The starting design is an antibody Fv modelled against an S-adenosylmethionine-binding protein. Its heavy chain gathers hydrophobic side chains around the target's W44 and M72, flanked by salt bridges to E45 and D71, while its light chain meets the stretch from P31 to R40.

Target sequence: MGKYRLIYADPPWVYRDKANDGKRGAGHKYPVMTVNDICRLPVWELADQDSCLLAMWWVPTQPAEALKVLDMWGFRLMTMKGFTWFKTNRRKGNAAIGMGHMTRANSEDCLFAVRGRLPERLDASICQHITAPRMEHSAKPSQIRDLLVQLLGDVPRLELFARQRVEGWNAWGNECDCSIELKGKGA

Starting design: VH: QVQLVQSGAEVKKPGSSVKVSCKASGGTLKYRFISWVRQAPGQGLEYLGWILFVLGKTKYNEKFKGRVTITADKSTSTAYMELSSLRSEDTAVYYCARTTDTPSLGLLELAYWGQGTMVTVSS VL: DVVMTQSPLSLPVTLGQPASISCRSSQSLYSVIGYSALYWFQQRPGQSPRRLIYKASNRDSGVPDRFSGSGSGTDFTLKISRVEAEDVGVYYCMQDHDGPATFGQGTKLEIK

Co-folded model of the target and the binder:
Amino acid sequence: MGKYRLIYADPPWVYRDKANDGKRGAGHKYPVMTVNDICRLPVWELADQDSCLLAMWWVPTQPAEALKVLDMWGFRLMTMKGFTWFKTNRRKGNAAIGMGHMTRANSEDCLFAVRGRLPERLDASICQHITAPRMEHSAKPSQIRDLLVQLLGDVPRLELFARQRVEGWNAWGNECDCSIELKGKGA
Amino acid sequence: QVQLVQSGAEVKKPGSSVKVSCKASGGTLKYRFISWVRQAPGQGLEYLGWILFVLGKTKYNEKFKGRVTITADKSTSTAYMELSSLRSEDTAVYYCARTTDTPSLGLLELAYWGQGTMVTVSS
Amino acid sequence: DVVMTQSPLSLPVTLGQPASISCRSSQSLYSVIGYSALYWFQQRPGQSPRRLIYKASNRDSGVPDRFSGSGSGTDFTLKISRVEAEDVGVYYCMQDHDGPATFGQGTKLEIK
């Protein structure tokens, strides 16, 4: 098991309301990981103890759950807004407007948290706000991985909950051909 | 090979406290959990809590919160469980147990067990 | 807390005959990452517990193949296909899915 200096994660936070058969969550029609399942991944062992940046997507309806995961994995929060993705429509370039709570949803956030020493920033020009088109099935903007490498350099790096393998990244996820294995059922 | 060796039996008065040690050898403890479980005479098993060595993080069964303290000494690979305000119903064998040596999904598999420490609480 | 209910609590068995122990949980133990957090332990007289089965159906190294675990969700079973004298002891199920880990009450297996 390698010691990673950078971990990028997009946990399946979405929790379907039991009262609604909605298109938004997967929990009504398909099982989703609980917060306990996410906390039980051995990230405390995968992260370099001297210095590791965690970049993790989260949802505003479950902020306490995100913080619980950080605590269990042994990370201290730097900011809830490491990147903010402003979603656009692919055809028109205008804001992609989804359902929401009182106001319409059009952005997502990726937090930064640290284990050990704060990593040295190699590129001071990288901005928090990312404008990028919405893709199929809630895919996150692919440029985030490149921006993280620009921030930290060519360090050992792992994507958790990966949907596919990407060059230069080790990967673990239910939906990909994983480059690392964790003992347990699954495969 | 992983071994867990616990401190010897203790006899205590009600109202006092006891501290049981669990020394681990073999394998890599750094990223592993040590759990504590007790068994009153003739009774079943009851979970007390765990410690994760690398982070020093603990979690307790709420039934015992406020009375149980689990600590670790990384330099000696030893976990400790302290139970305060002892009562006669705390008379039990206290076990430590740990997970396997490899990363795994799930936390508390209790793969390796110590020999147990009898704690007797009597006036 | 998740309540684990074992049945029977006392199980006298004729040597060489099968034995079956049921364990029910008050909520599902299934994790969407592909396992049920259900474990079986054997405690022989005067000894520490020994794990037999992990994650519902996986037999530990050194455990005879006459022991098997099955079930998912809320209902789980430990089976012994042919009981031997060395199988005397108390059997416990345990969950580690939610809240503090909890054990069933135990099933005492005895030879008739």

The prefixes H: and L: mark the binder's heavy and light chains, and target residues have no prefix. Numbering runs sequentially along each chain. All structures, and every verdict on how a change affects binding, come from computation rather than measurement. Each design is built from and compared with the current lead, initially the starting design.

## Design 1

Q: What do H:V54T in CDR-H2 and H:L105M in CDR-H3 do?

A: Predicted affinity falls sharply. In the current lead, H:V54 rests against W44, and H:L105 against L182 and K183. Threonine puts a hydroxyl beside an aromatic ring, and methionine is more flexible than leucine. Either could loosen the packing, but the variant cannot be placed reliably, so its contacts are unknown.

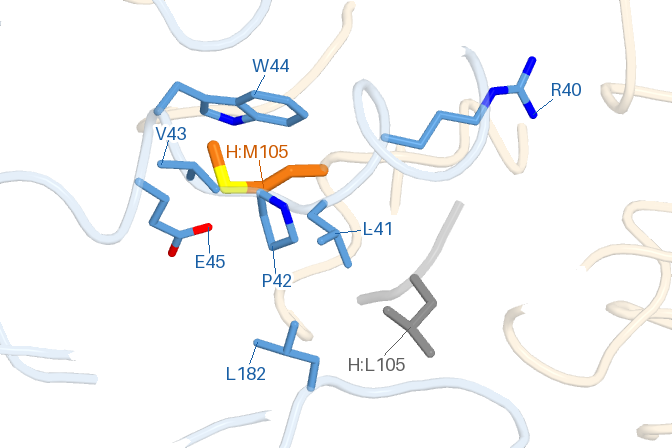
H:L105M overlaid on the earlier pose near L41, P42 and L182, with the old side chain gray, the new one orange and target residues blue. Dashes in these pictures mark polar contacts in a single prediction; the description keeps to bonds found in a majority of the models.

## Design 2

Q: How does the binder fare with H:K57N, H:L105G and, in CDR-L1, L:V32I?

A: The set is predicted to be strongly deleterious, leaving no dependable binding mode. Asparagine cannot keep the salt bridge from H:K57 to D71, and glycine removes the side chain that meets L182 and K183. Both are plausible costs, inseparable here from the enlargement of L:V32.

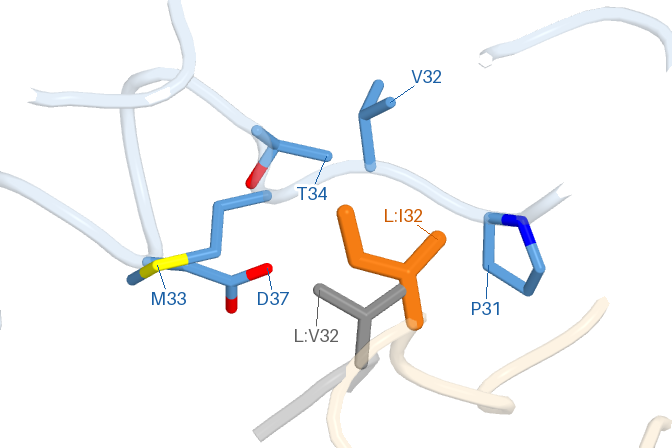
L:V32I overlaid on the earlier pose beside P31, V32 and M33.

## Design 3

Q: What happens when L:V32I is paired with H:L107Y in CDR-H3?

A: Predicted affinity rises, and this becomes the current lead. H:L107 touched R40 and W44, whereas the tyrosine lies against R40 alone. L:I32 keeps P31 and M33 but loses the target's V32. An aromatic ring can pair well with arginine, which may help, though the contacts do not clearly explain the gain.

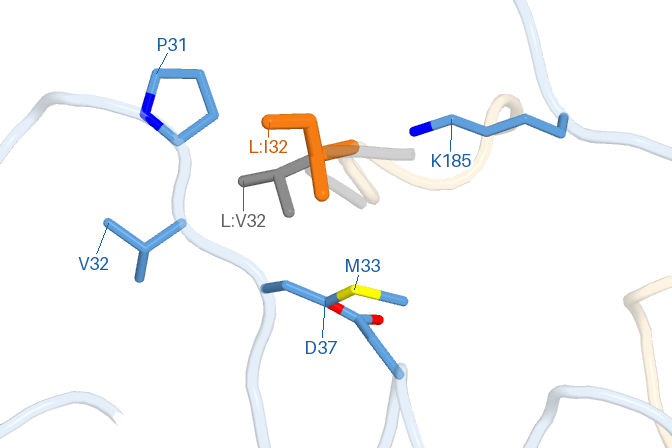
L:V32I beside P31, M33 and D37.

## Design 4

Q: What follows from H:Y31R in CDR-H1, together with H:V54L and H:S104R?

A: They are predicted to be very harmful. In the current lead, H:Y31 hydrogen-bonds to the backbone of M1 and G2 and leans on M1, W44 and E45, while the other two positions only graze the target. Losing the tyrosine is therefore a reasonable suspect, although no trustworthy structure emerges to check this.

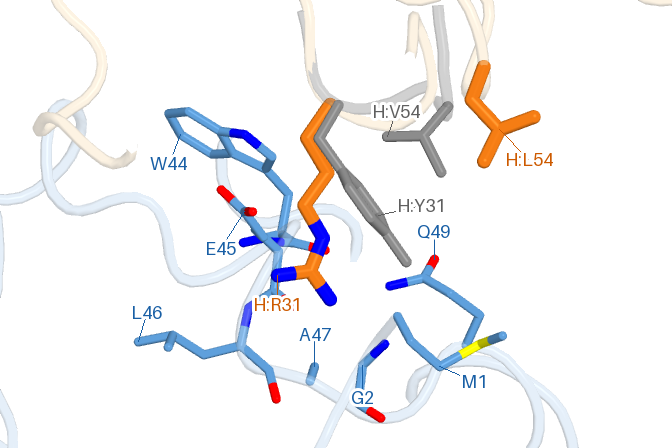
H:Y31R and H:V54L overlaid on the earlier pose near M1, W44 and E45.

## Design 5

Q: What if H:Y31S is combined with H:L105Y?

A: Predicted affinity drops steeply, and the binder's placement becomes uncertain. Serine keeps a hydroxyl but lacks the reach and flat surface of H:Y31. Meanwhile, a tyrosine may be too bulky where H:L105 fits against L41, K183 and G184.

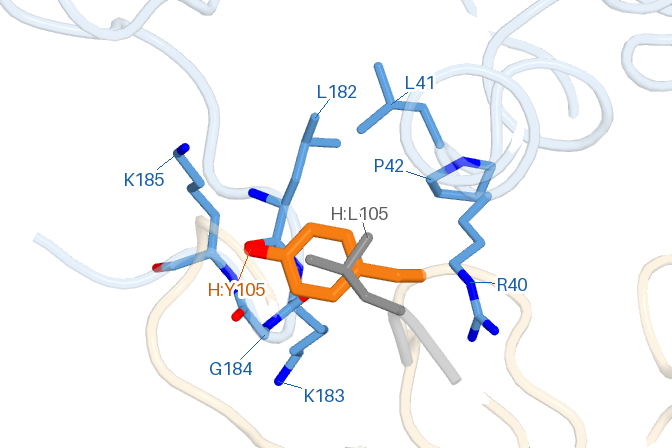
H:L105Y overlaid on the earlier pose among L41, K183 and G184.

## Design 6

Q: How do H:R32Y, H:P103L and L:I33F, in three different loops, work together?

A: The combination is predicted to be highly deleterious. Tyrosine cannot replace the salt bridge from H:R32 to E45. The other changes enlarge H:P103, also against E45, and L:I33, against M33 and D37. Without a reliable complex, lost charge pairing and crowding are both possible explanations.

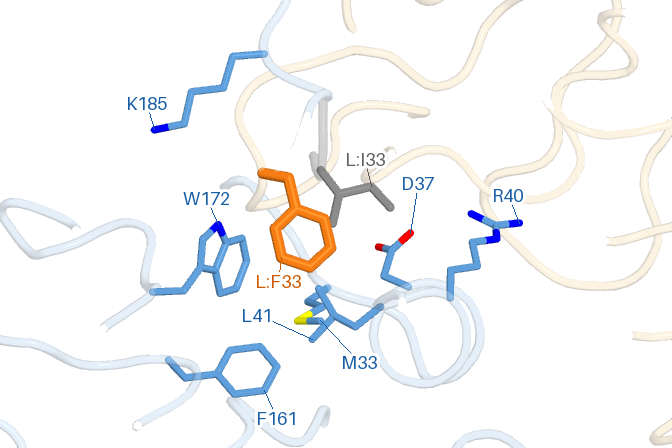
L:I33F near M33, D37, L41 and W172.

## Design 7

Q: What is the effect of H:L52V with the neighbouring CDR-L1 changes L:S31T and L:I32P?

A: A large loss of affinity is predicted, with no settled orientation on the target. Valine may fall short of W44, which H:L52 reaches. Proline restricts the backbone and, along with the added methyl of threonine, could disturb the hydrogen bond from L:S31 to D37.

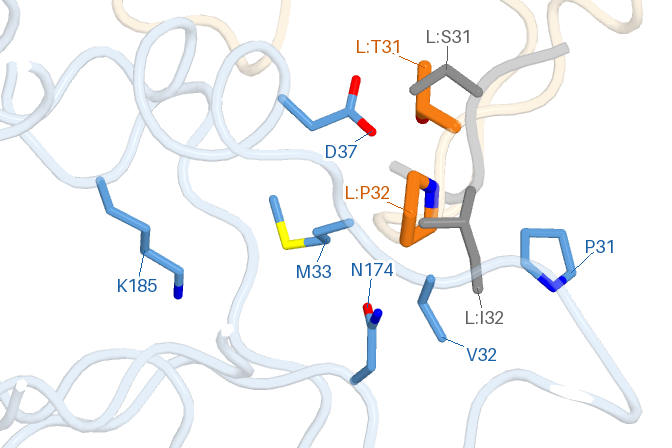
L:I32P and L:S31T near P31, M33 and D37.

## Design 8

Q: Where do H:L55K, H:L105V and L:I33V take the design?

A: Predicted affinity falls far below that of the current lead. Lysine brings a charge to where H:L55 covers W44 and G74, and the valines shorten side chains that reach L41 and M33, respectively. Poorer hydrophobic packing is a likely reading, though the new contacts are unresolved.

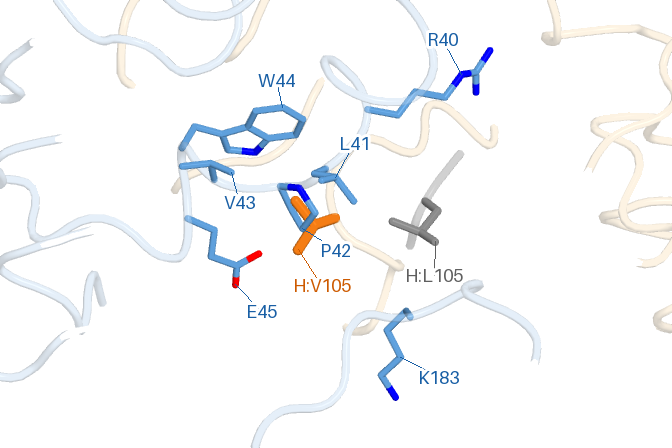
H:L105V overlaid on the earlier pose near L41, P42 and K183.

## Design 9

Q: What comes of H:T102F in CDR-H3 and L:H97D in CDR-L3?

A: The pair is predicted to be harmful. H:F102 only brushes A187, much as the threonine brushed K183. L:D97 keeps the backbone hydrogen bond to R40 and adds one to N36, but puts a negative charge near D37. Elsewhere, L:Y54 gains contact with K185 and H:Y31 loses its hydrogen bond to M1. Repulsion and that lost bond may outweigh the gains.

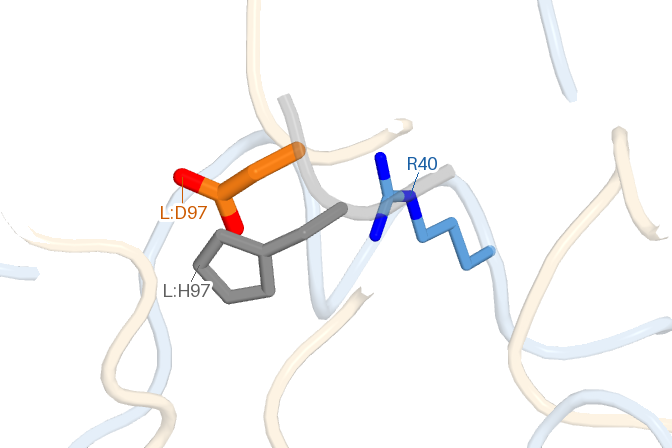
L:H97D beside R40.

## Design 10

Q: How does the interface respond to H:Y31V, H:W50I and L:I33W?

A: Predicted affinity declines greatly, and no convincing complex forms in the model. The heavy chain gives up aromatic rings against W44 and M72, probably leaving gaps, while the light chain must fit a much larger ring system beside M33 and D37.

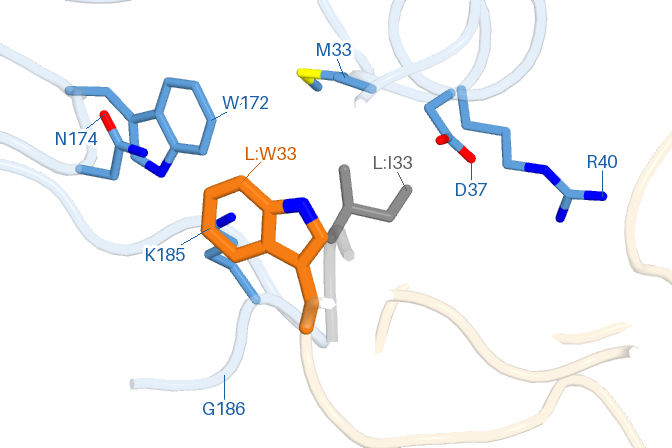
L:I33W overlaid on the earlier pose near M33, D37 and W172.

## Design 11

Q: What about H:K30H, H:Y107E and L:I32Q?

A: These are predicted to be severely deleterious. H:K30 hardly reaches Q49, so the other sites seem more relevant. Glutamate could in principle pair with R40, but it removes the ring lying there, and glutamine puts a polar amide by the nonpolar P31 and M33. The variant's geometry is too uncertain to distinguish these effects.

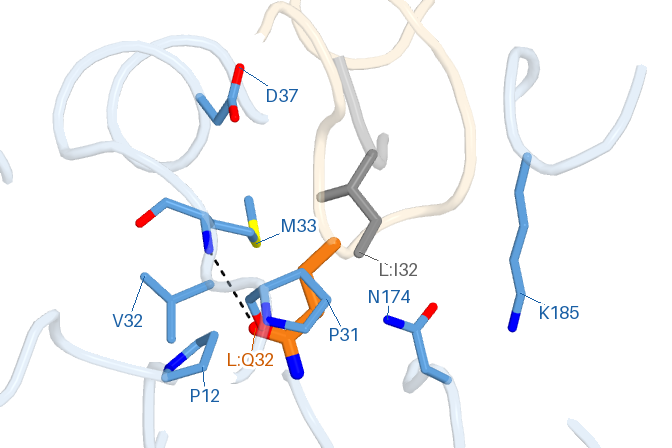
L:I32Q near P31, V32 and M33.

## Design 12

Q: What results from H:P103W and H:L105T, joined by L:Y35D?

A: The trio is predicted to be very harmful and yields no clear docking arrangement. Tryptophan may crowd the space by E45, and threonine offers L41 less nonpolar surface than leucine. L:Y35 has no consistent target contact, so any effect of its replacement may be indirect.

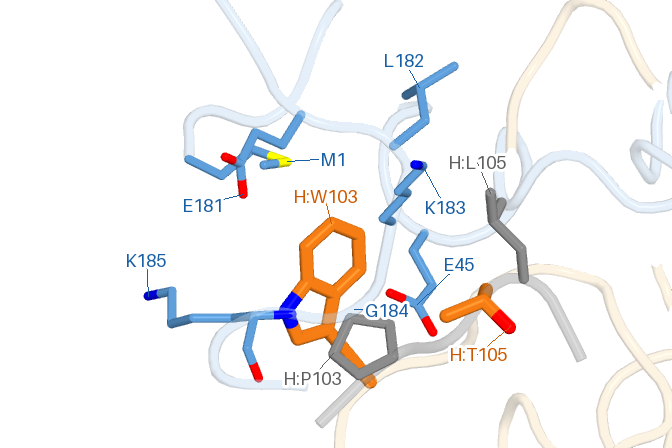
H:L105T and H:P103W near E45, L182 and K183.

## Design 13

Q: How does H:R32Y behave alongside H:L52I?

A: Predicted affinity falls a long way, and the bound position is again doubtful. As in design 6, the salt bridge to E45 is removed, which points toward a need for H:R32. However, isoleucine branches differently from leucine and could also spoil the fit against W44.

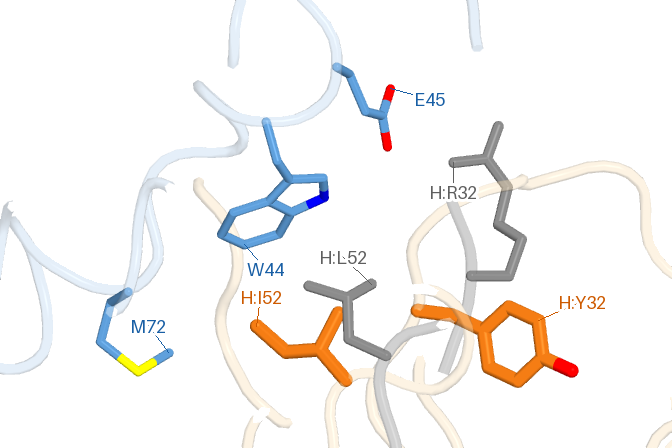
H:L52I and H:R32Y with W44, E45 and M72.

## Design 14

Q: What happens with H:P103L, L:I33F and the reversion L:I32V?

A: The set is predicted to be beneficial, and all three changes pass into the current lead. Where proline met only E45, H:L103 also reaches P42, L46 and L182, and its backbone hydrogen-bonds to that of K183. L:F33 retains M33 and D37 and adds L41 and W172. L:V32 touches V32 and D37 as well as P31 and M33.

Broader hydrophobic packing plausibly outweighs the loss of the hydrogen bond from L:S31 to D37. Design 6 also contains H:P103L and L:I33F, so suspicion of H:R32Y grows, although the two designs differ at light-chain position 32 too.

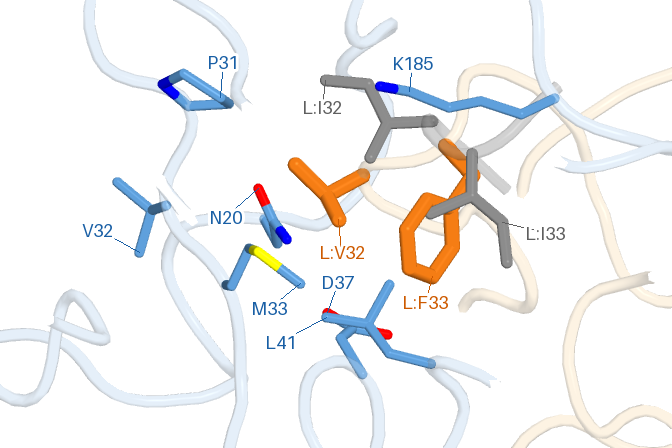
L:I33F and L:I32V near P31, M33, D37 and L41.

## Design 15

Q: What do H:K57N, L:V32I and L:H97L do together?

A: Predicted affinity drops heavily, with no reliable placement. As in design 2, asparagine forfeits the salt bridge to D71. L:H97 bonds to R40 through its backbone, which leucine could preserve, and L:V32I is compatible with a gain in design 3. That leaves H:K57N the likeliest cause, though it is not isolated.

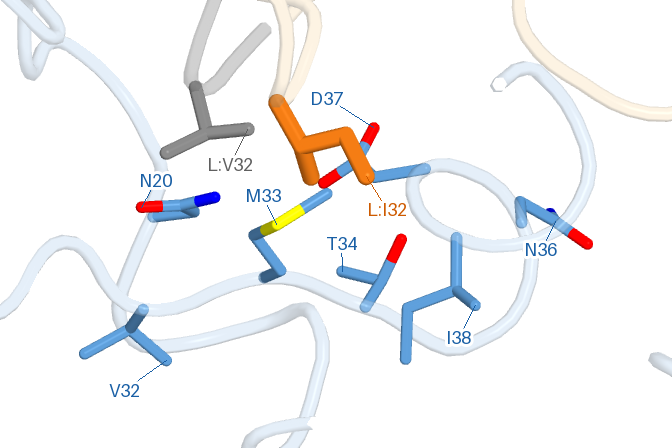
L:V32I overlaid on the earlier pose near V32, M33 and D37.

## Design 16

Q: How do the hydrophobic swaps H:V54M, H:L105I and L:V32L turn out?

A: They are predicted to be strongly deleterious. In the current lead, H:V54 sits against W44 and Q49, H:L105 against L41 and L182, and L:V32 against the patch around M33. No dependable structure results, but the loss suggests that shape matters at one or more of these sites, beyond hydrophobicity alone.

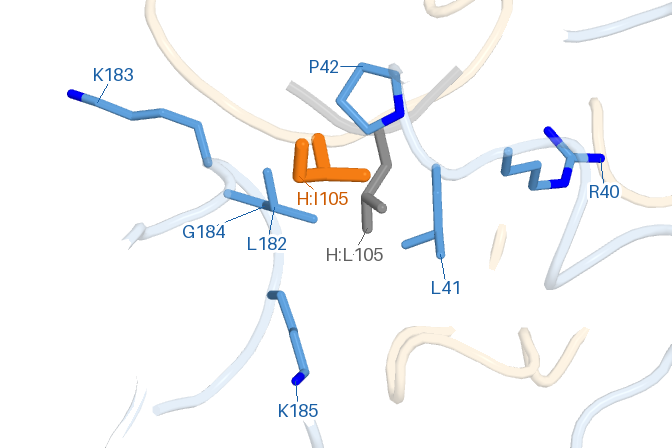
H:L105I overlaid on the earlier pose near L41, P42 and L182.

## What the target wants

Design 14 is the best overall. It differs from the start by H:P103L, H:L107Y and L:I33F, and its predicted binding is far better, with moderate confidence in the modelled interface.

Final design: VH: QVQLVQSGAEVKKPGSSVKVSCKASGGTLKYRFISWVRQAPGQGLEYLGWILFVLGKTKYNEKFKGRVTITADKSTSTAYMELSSLRSEDTAVYYCARTTDTLSLGYLELAYWGQGTMVTVSS VL: DVVMTQSPLSLPVTLGQPASISCRSSQSLYSVFGYSALYWFQQRPGQSPRRLIYKASNRDSGVPDRFSGSGSGTDFTLKISRVEAEDVGVYYCMQDHDGPATFGQGTKLEIK

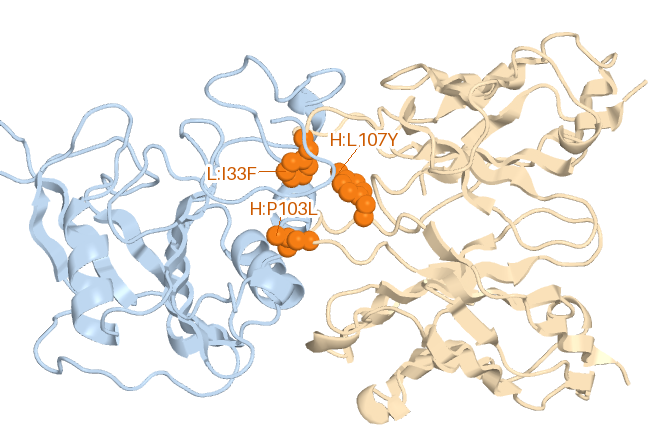
The final complex, with the target pale blue, the binder pale orange and the side chains from H:P103L, H:L107Y and L:I33F as orange spheres.

The predictions favor an aromatic and aliphatic cover for W44 and M72, supplied by H:Y31, H:F33, H:W50, H:L52, H:V54 and H:L55. Around it, they favor complementary charges: H:R32 for E45, H:K57 for D71 and L:D96 for R40. R40 also takes the ring of H:Y107 and hydrogen bonds from the binder's backbone. Leucines at H:103 and H:105 suit the surface around L41, P42 and L182, while compact L:V32 and aromatic L:F33 suit the patch around M33.

Because the changes come in groups, single-position lessons remain inferences. With that caution, the predictions favor keeping the salt bridges and the ring of H:Y31, and avoiding negative charge near D37, polar replacements against W44, and even conservative reshaping of H:L52, H:V54 or H:L105.